The target is endonuclease III from Thermofilum adornatum.

Target sequence: MQKIAEAIKPAGLYAQKSQAIKSLALFLMENYGCQIELLLKQGPEKVKEELGKIRGIGSKTIDVLLANYGYPVLPIDTHVKRTSIRIGLAPPGSYEKMQAHLHKVFSPEKRLEAHLYLIKLGRTFCLPRNPKCNVCPVSALCCYYKNKPQK

Starting binder sequence: SKEEIYKREIKKFKEAYKKNGGKLTYEIFLELLDELIKDYEEEVKKNPKNAEEIRNVYIELVLMLAYLYSLKKAGKDIEEIFEMFL

The predicted pose of the binder on its target:
């Protein structure tokens, strides 16, 4: 239980942890002897296949687990999606299509860090409404800012 | 290439960080950001066929710089993270 909690802590499951953690714990007890590492080491595809069956665990949550274990994946939440589209790093599309574009942009070893900063950028500067483009660090390279109507 | 640009800019950032005594104030951050943009413009000028790839590399570098600044501003030690970019 403690090892499972430590492995999913960075995944952001704390907000929904009671149901998702219980389901994950039961799955691991039944299939892997409560050792999430036994599942994780089998690779991203197996992890997605097995954990995708668990109610309350979606693609982003699984990818955060994979990324924190060391697999080179970039999880996409609403902030990553918004900032990536606005900057021009990925066109709008499915989770998988956008992730494929972002994986071409960010080196494998930097994908978790890129995820974290894109979230912080989205919370601080690249807001859903009234983005703070004039103080945004990426504005000089940003498609949205360059194409923004004059005020 | 993308790898060459990345390695060169990381080396420049490390040298500047050391020269500034391990400080990353807002003023130093803005100077480094301006240098990245200048280098981006020069690189596109040299290799206009690869402008999109070059733009993506420099976006990655700007994001890295801004992330390191935010950590330093929060009082975090960035030396370990800085070494990961080698």
């Amino acid at each position: 239980m403690q090892k499972i909690a430590e492995a999913i802590k960075p995944a952001g499951l704390y907000a929904q942890k009671s149901q998702a953690i219980k389901s994950l714990a039961l799955f691991l007890m039944e299939n892997y002897g409560c050792q999430i590492e036994l599942l994780l080491k089998q690779g991203p595809e197996k992890v997605k296949e097995e954990l995708g069956k668990i109610r309350g665990i979606g693609s982003k949550t699984i990818d955060v687990l994979l990324a924190n274990y060391g697999y080179p994946v970039l999880p996409i939440d609403t902030h990553v999606k918004r900032t990536s589209i606005r900057i021009g790093l990925a066109p709008p599309g499915s989770y998988e299509k956008m992730q494929a574009h972002l994986h071409k942009v960010f080196s494998p070893e930097k994908r978790l860090e890129a995820h974290l900063y894109l979230i912080k950028l989205g919370r601080t500067f690249c807001l859903p409404r009234n983005p703070k483009c004039n103080v945004c660090p990426v504005s000089a390279l940003c498609c949205y800012y360059k194409n923004k109507p004059q005020k | 290439s993308k790898e060459e640009i990345y390695k060169r800019e990381i080396k420049k950032f490390k040298e500047a960080y050391k020269k500034n005594g391990g400080k990353l104030t807002y003023e130093i951050f803005l100077e480094l950001l301006d240098e990245l943009i200048k280098d981006y413009e020069e690189e596109v000028k040299k290799n206009p066929k690869n402008a999109e790839e070059i733009r993506n590399v420099y976006i990655e570098l700007v994001l890295m710089l801004a992330y390191l600044y935010s950590l330093k501003k929060a009082g975090k030690d960035i030396e370990e993270i800085f070494e990961m970019f080698l």

All structures here, and every rise or fall in binding, are computed predictions that no measurement has confirmed.

## Mutant 1

R55M/L63I changes two residues in helix 3 of the starting binder, our first baseline, which has no reliable pose from which to read contacts. Predicted binding goes down. The mutant has no reliable pose either, so contacts cannot explain the drop. Both mutations are discarded.

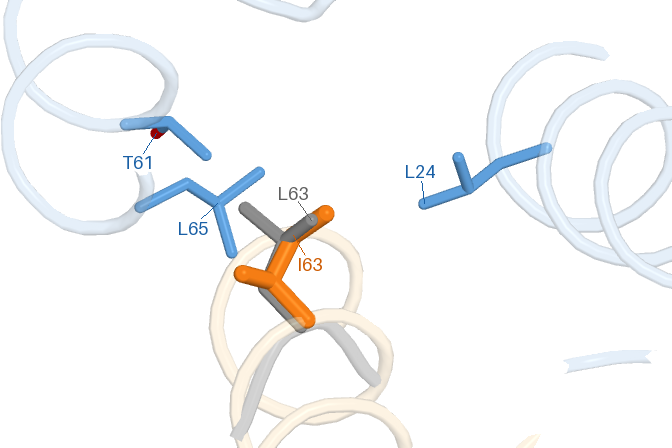
L63I, with the old binder overlaid on the new pose, near target Leu24, Thr61 and Leu65 (old side chain gray, new orange, target residues blue). Each close-up shows one of several predicted models, with close polar atoms joined by dashes; the text counts only contacts that most of the models share.

## Mutant 2

E60A/Y67F removes a charge and a hydroxyl from binder helix 3, where contacts are still undefined. The pair weakens predicted binding to the target. Placement remains uncertain, leaving no structural explanation, and the baseline stays.

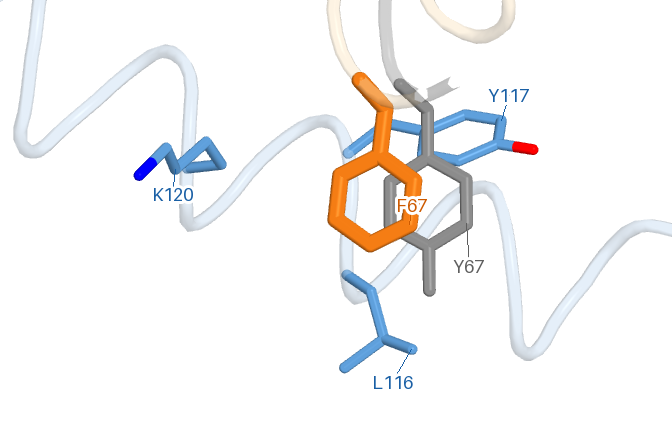
Y67F near target Leu116, Tyr117 and Lys120.

## Mutant 3

V62Q/M84L alters binder helices 3 and 4, at residues with no assignable contacts. The mutant's modelled affinity is much higher than the baseline's.

A credible pose appears, with binder Gln62 against target Val138 and binder Leu84 making no consistent contact. Glutamine's extra length may help it reach the target loop, but Leu84 could act through the binder's fold, so neither gets sole credit. This becomes the baseline.

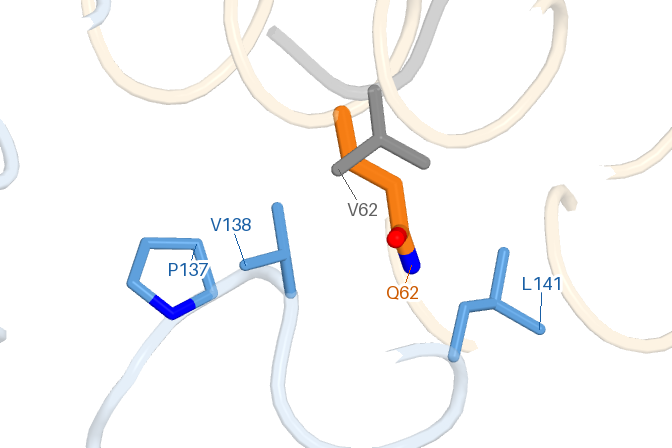
V62Q near target Pro137, Val138 and Leu141.

## Mutant 4

N56Q/M64R replaces binder Asn56, which touches target Leu89 and Val105, and binder Met64, which lies on target Tyr117. We flag it as probably tighter than the baseline in the prediction.

Gln56 keeps only Val105. Arg64 keeps Tyr117 and adds target Lys110, despite their shared positive charge. Binder Arg55 picks up target Leu141 as binder Ile37 loses it, and the backbone of binder Leu84 hydrogen-bonds to Lys110. The gain may come from this general resettling. Both mutations carry forward.

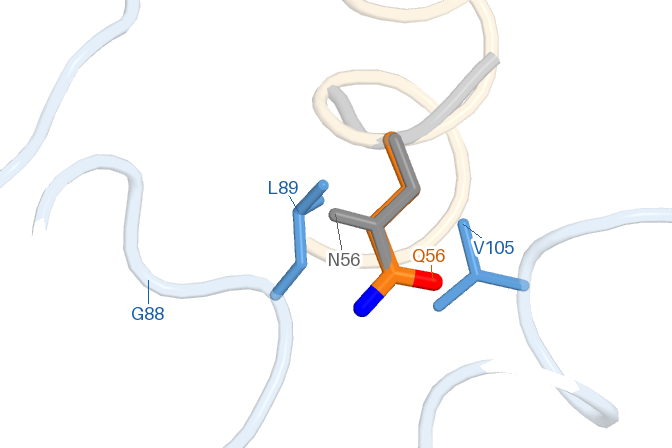
N56Q near target Gly88, Leu89 and Val105.

## Mutant 5

L63Q/R64W changes binder Leu63, nestled among target Tyr117, Leu118, Leu121 and Val138, and binder Arg64, beside target Lys110 and Tyr117. Computed binding falls sharply, and the pose becomes unreliable. A polar amide among hydrophobic side chains is a likely cost, though the bulky tryptophan may contribute. The baseline stays.

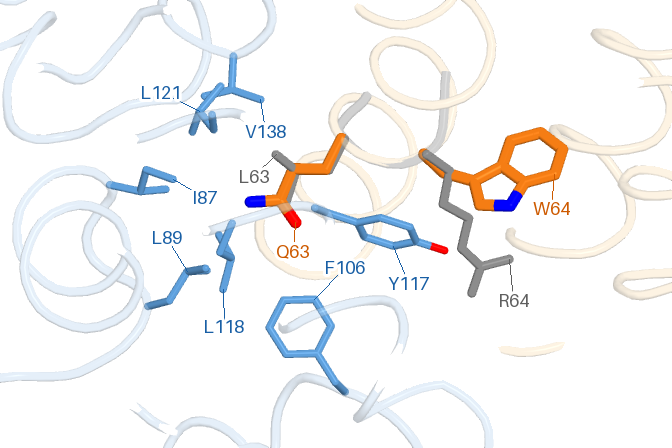
L63Q/R64W overlaid on the baseline pose, near target Ile87, Leu89, Phe106, Tyr117, Leu118, Leu121 and Val138.

## Mutant 6

Y26G/L63Q pairs the same substitution at binder Leu63 with removal of binder Tyr26, which only grazes target Val135. It greatly weakens predicted binding, leaving no dependable pose. Gln63 is the common factor with mutant 5, although glycine could also destabilize helix 2. Neither mutation is kept.

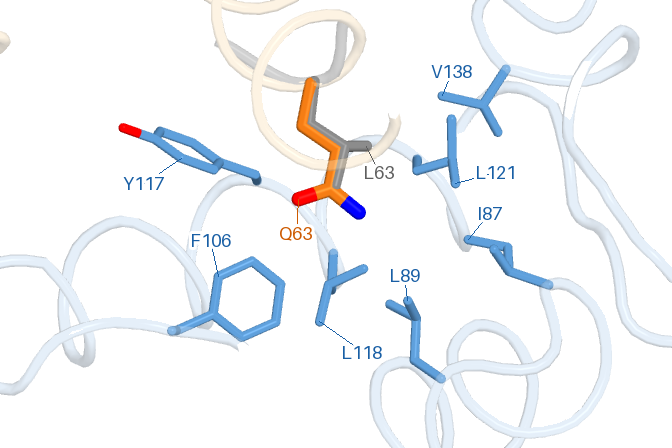
L63Q overlaid on the baseline pose, near target Ile87, Leu89, Phe106, Tyr117, Leu118, Leu121 and Val138.

## Mutant 7

V44I/Q62G/F85L changes binder Val44, which has no persistent target contact, Gln62, on target Val138, and Phe85, on target Glu113 and Tyr117. Modelled affinity is far lower than the baseline's, and the binder cannot be placed with confidence. Losing an aromatic ring and putting flexible glycine in the contact helix are both plausible causes. We keep the baseline.

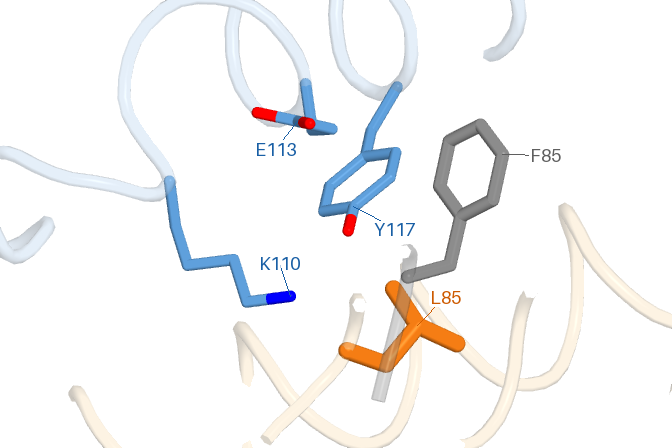
F85L overlaid on the baseline pose, near target Lys110, Glu113 and Tyr117.

## Mutant 8

Y40I/L63M replaces binder Tyr40, resting on target Leu141, and binder Leu63, in the hydrophobic patch around target Leu118. The prediction flags it as probably much looser than the baseline, with no settled pose. Both replacements are nonpolar, so shape may matter: methionine is unbranched and flexible, and isoleucine lacks tyrosine's reach. The mutant is dropped.

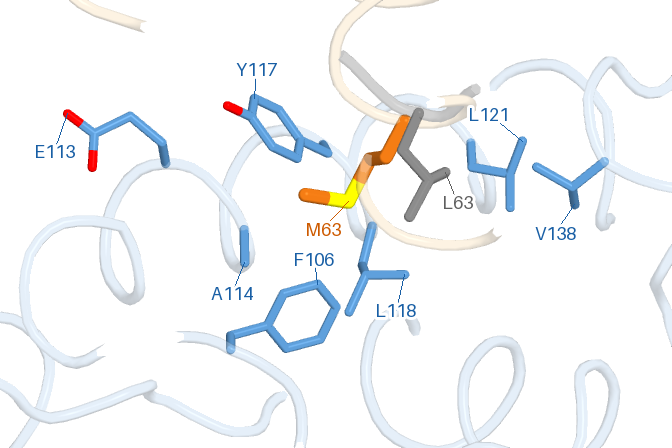
L63M overlaid on the baseline pose, near target Phe106, Glu113, Ala114, Tyr117, Leu118, Leu121 and Val138.

## Mutant 9

F29L/E60Y/S70A changes binder Phe29, which brushes target Pro137, Glu60, against target Phe106, and Ser70, just reaching target Lys120. Predicted binding goes up.

Binder Tyr60 spans target Phe106, Lys110 and Tyr117 and hydrogen-bonds to target Glu113. Binder Ala70 fits against target Lys120 and Thr124, while Leu29 makes no lasting contact. Binder Arg64 trades its like-charge approach to Lys110 for a salt bridge with Glu113. Binder Gln62 takes over target Leu141 from Arg55, binder Tyr69 gains target Phe125, and binder Tyr67 loses target Leu116.

Replacing an acid near Glu113 with a ring that can donate a hydrogen bond is an appealing explanation, though not isolated here. All three mutations enter the baseline.

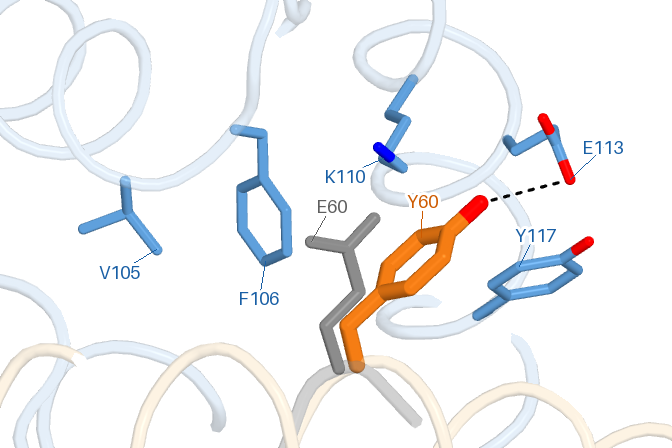
E60Y near target Val105, Phe106, Lys110, Glu113 and Tyr117.

## Mutant 10

K2Q/I59W changes binder Lys2, in marginal contact with target Lys104 and Val105, and binder Ile59, tucked against target Ile87, Leu89 and Leu141. It severely weakens computed binding, and no trustworthy pose remains. Tryptophan is probably too large for this aliphatic cluster. The baseline stands.

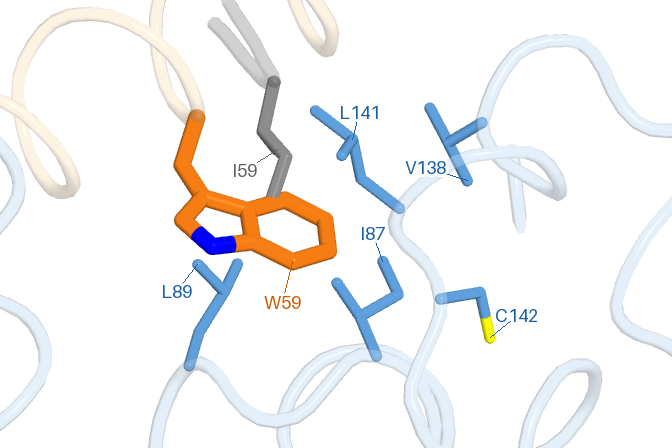
I59W near target Ile87, Leu89, Val138, Leu141 and Cys142.

## Mutant 11

Y60E/Q62G reverts binder Tyr60, which contacts target Phe106, Lys110, Glu113 and Tyr117, and removes binder Gln62 from target Val138 and Leu141. Predicted affinity is far below the baseline's, with placement uncertain. Earlier baselines held a pose with Glu60, so suspicion falls more on Gly62, shared with mutant 7. We discard both.

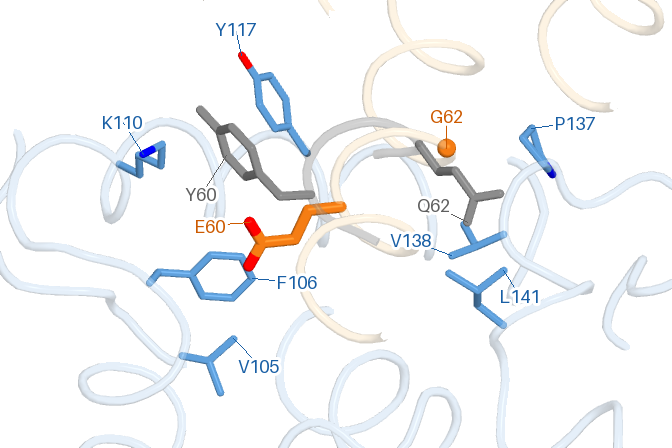
Y60E/Q62G overlaid on the baseline pose, near target Val105, Phe106, Lys110, Tyr117, Pro137, Val138 and Leu141.

## Mutant 12

L33V/I59Q shortens binder Leu33, on target Pro137, and makes binder Ile59 polar beside target Ile87, Leu89 and Leu141. We flag it as probably much looser in the model, which finds no reliable pose. Together with mutant 10, this suggests position 59 needs both moderate size and nonpolar character, though Val33 may share the blame. The baseline is unchanged.

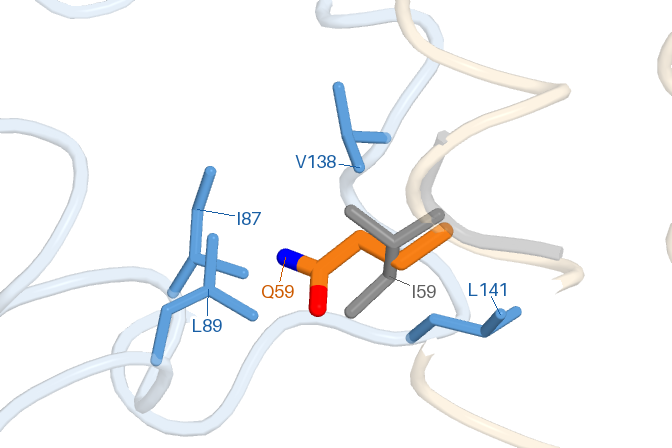
I59Q overlaid on the baseline pose, near target Ile87, Leu89, Val138 and Leu141.

## Mutant 13

Y40I/Q56I/L63E replaces binder Tyr40, on target Leu141, Gln56, on target Val105, and Leu63, now against target Phe106, Tyr117 and Leu118. Computed binding drops steeply and the pose is lost. Burying a carboxylate at 63 is probably costly, but Ile40 also appeared in mutant 8, and Ile56 is untested alone. None is kept.

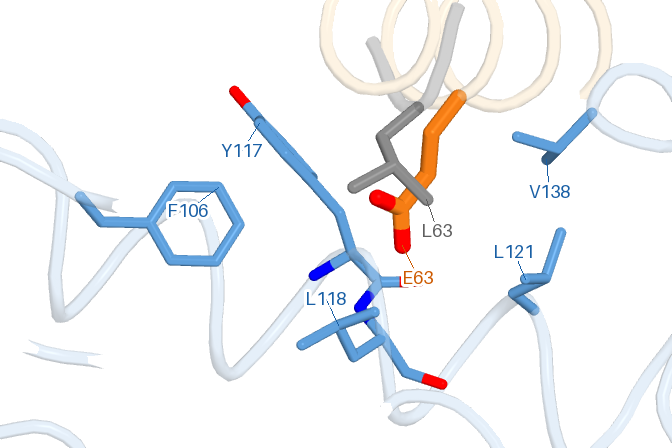
L63E overlaid on the baseline pose, near target Phe106, Tyr117, Leu118, Leu121 and Val138.

## Mutant 14

L63F/R64F puts rings in place of binder Leu63, in the patch at target Phe106, Tyr117 and Leu118, and binder Arg64, which lies on Tyr117 and pairs with target Glu113. It greatly weakens predicted binding, with no convincing pose. Adjacent rings may crowd the site, and phenylalanine cannot form the salt bridge. The baseline stays.

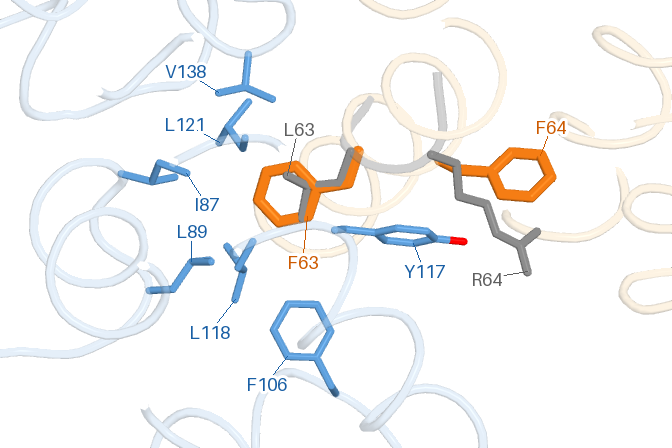
L63F/R64F near target Ile87, Leu89, Phe106, Tyr117, Leu118, Leu121 and Val138.

## Mutant 15

L63A/L71A trims binder Leu63, in that same patch, and binder Leu71, which skims target Lys120. Modelled affinity is much lower than the baseline's, and the binder has no clear placement. Alanine likely leaves the patch unfilled, though Leu71 could also support the fold. Both are discarded.

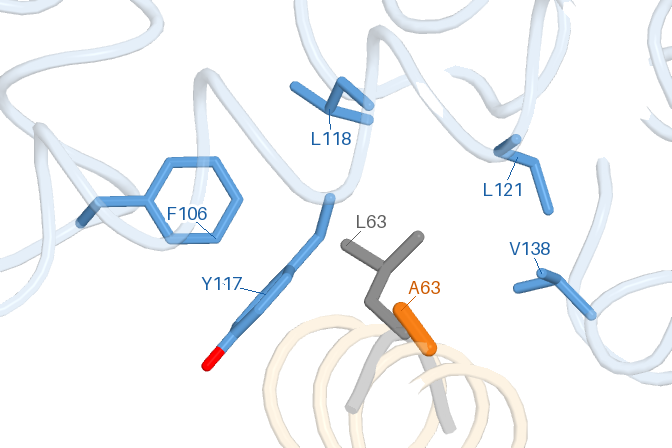
L63A overlaid on the baseline pose, near target Phe106, Tyr117, Leu118, Leu121 and Val138.

## Mutant 16

Q56Y/R64M changes binder Gln56, on target Val105, and binder Arg64, which contacts target Glu113 and Tyr117. The prediction flags it as probably indistinguishable from the baseline.

Tyr56 touches Val105 and adds target Leu89, while Met64 keeps Tyr117 without the salt bridge. Binder Tyr60 still touches Glu113 but loses its hydrogen bond. Binder Ile37 gains target Leu141 as binder Gln62 loses it, binder Tyr69 leaves target Phe125, and binder Glu3 nears the like-charged target Glu109. Added packing may offset the lost polar contacts. The baseline is retained.

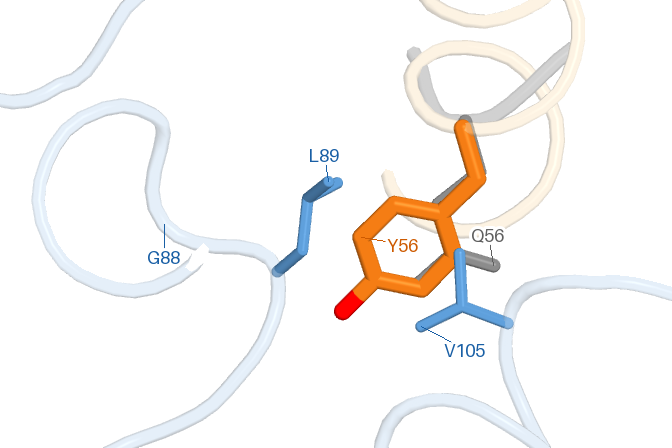
Q56Y near target Gly88, Leu89 and Val105.

## Mutant 17

I37T/L63E changes binder Ile37, against target Ala140, and binder Leu63, against target Phe106, Tyr117 and Leu118. Predicted binding goes far down, and the pose is no longer dependable. As in mutant 13, a charge in the hydrophobic patch is the likely problem, perhaps compounded by polar Thr37. We keep the baseline.

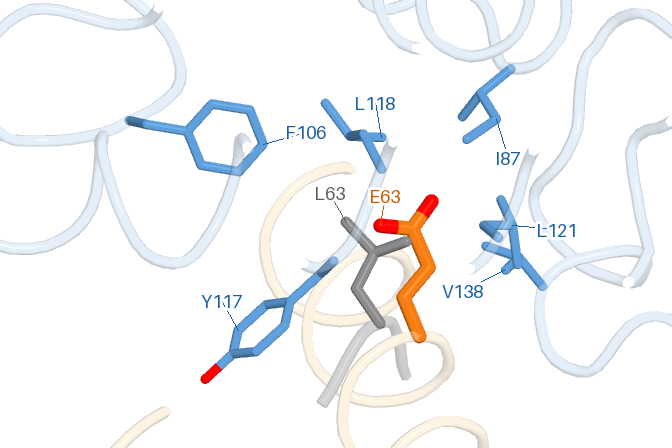
L63E overlaid on the baseline pose, near target Ile87, Phe106, Tyr117, Leu118, Leu121 and Val138.

## What the predictions favor

The best design is mutant 9, carrying F29L/N56Q/E60Y/V62Q/M64R/S70A/M84L. It has a confidently modelled interface and is predicted to bind far better than the start.

Final binder sequence: SKEEIYKREIKKFKEAYKKNGGKLTYEILLELLDELIKDYEEEVKKNPKNAEEIRQVYIYLQLRLAYLYALKKAGKDIEEIFELFL

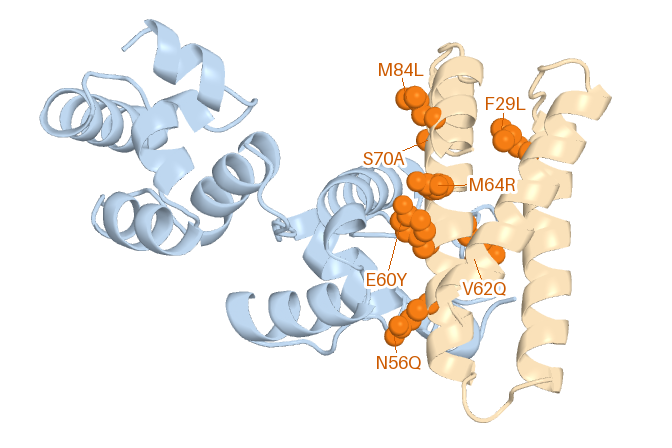
The final complex, with the target pale blue, the binder pale orange and side chains that differ from the start as orange spheres.

Binder helix 3 carries most of the interface. The predictions favor medium-sized, branched hydrophobic residues at its center: Ile59 against target Ile87, Leu89 and Leu141, and Leu63 against target Phe106, Tyr117 and Leu118. Every mutant altering either fared worse, although each carried another mutation too.

Around these, they favor side chains that combine packing with polar character. Binder Tyr60 and Arg64 both lie on target Tyr117 and bond to target Glu113, binder Gln62 covers target Val138 and Leu141, and binder Arg55 hydrogen-bonds to the backbone of target Ile87, Gly88 and Leu141. The salt bridge seems dispensable, since Met64 paired with Tyr56 does about as well.

At the edges, small binder Ala70 fits target Lys120 and Thr124, binder Tyr67 and Phe85 add packing on Tyr117, and binder Leu33, Ile37 and Tyr40 line target Pro137, Ala140 and Leu141.

The predictions argue against polar or bulky residues at binder positions 59 and 63, charge or shrinkage at 63, and glycine at 62. More tentatively, they disfavor aromatic rings at 64, which were only tried alongside a change at 63.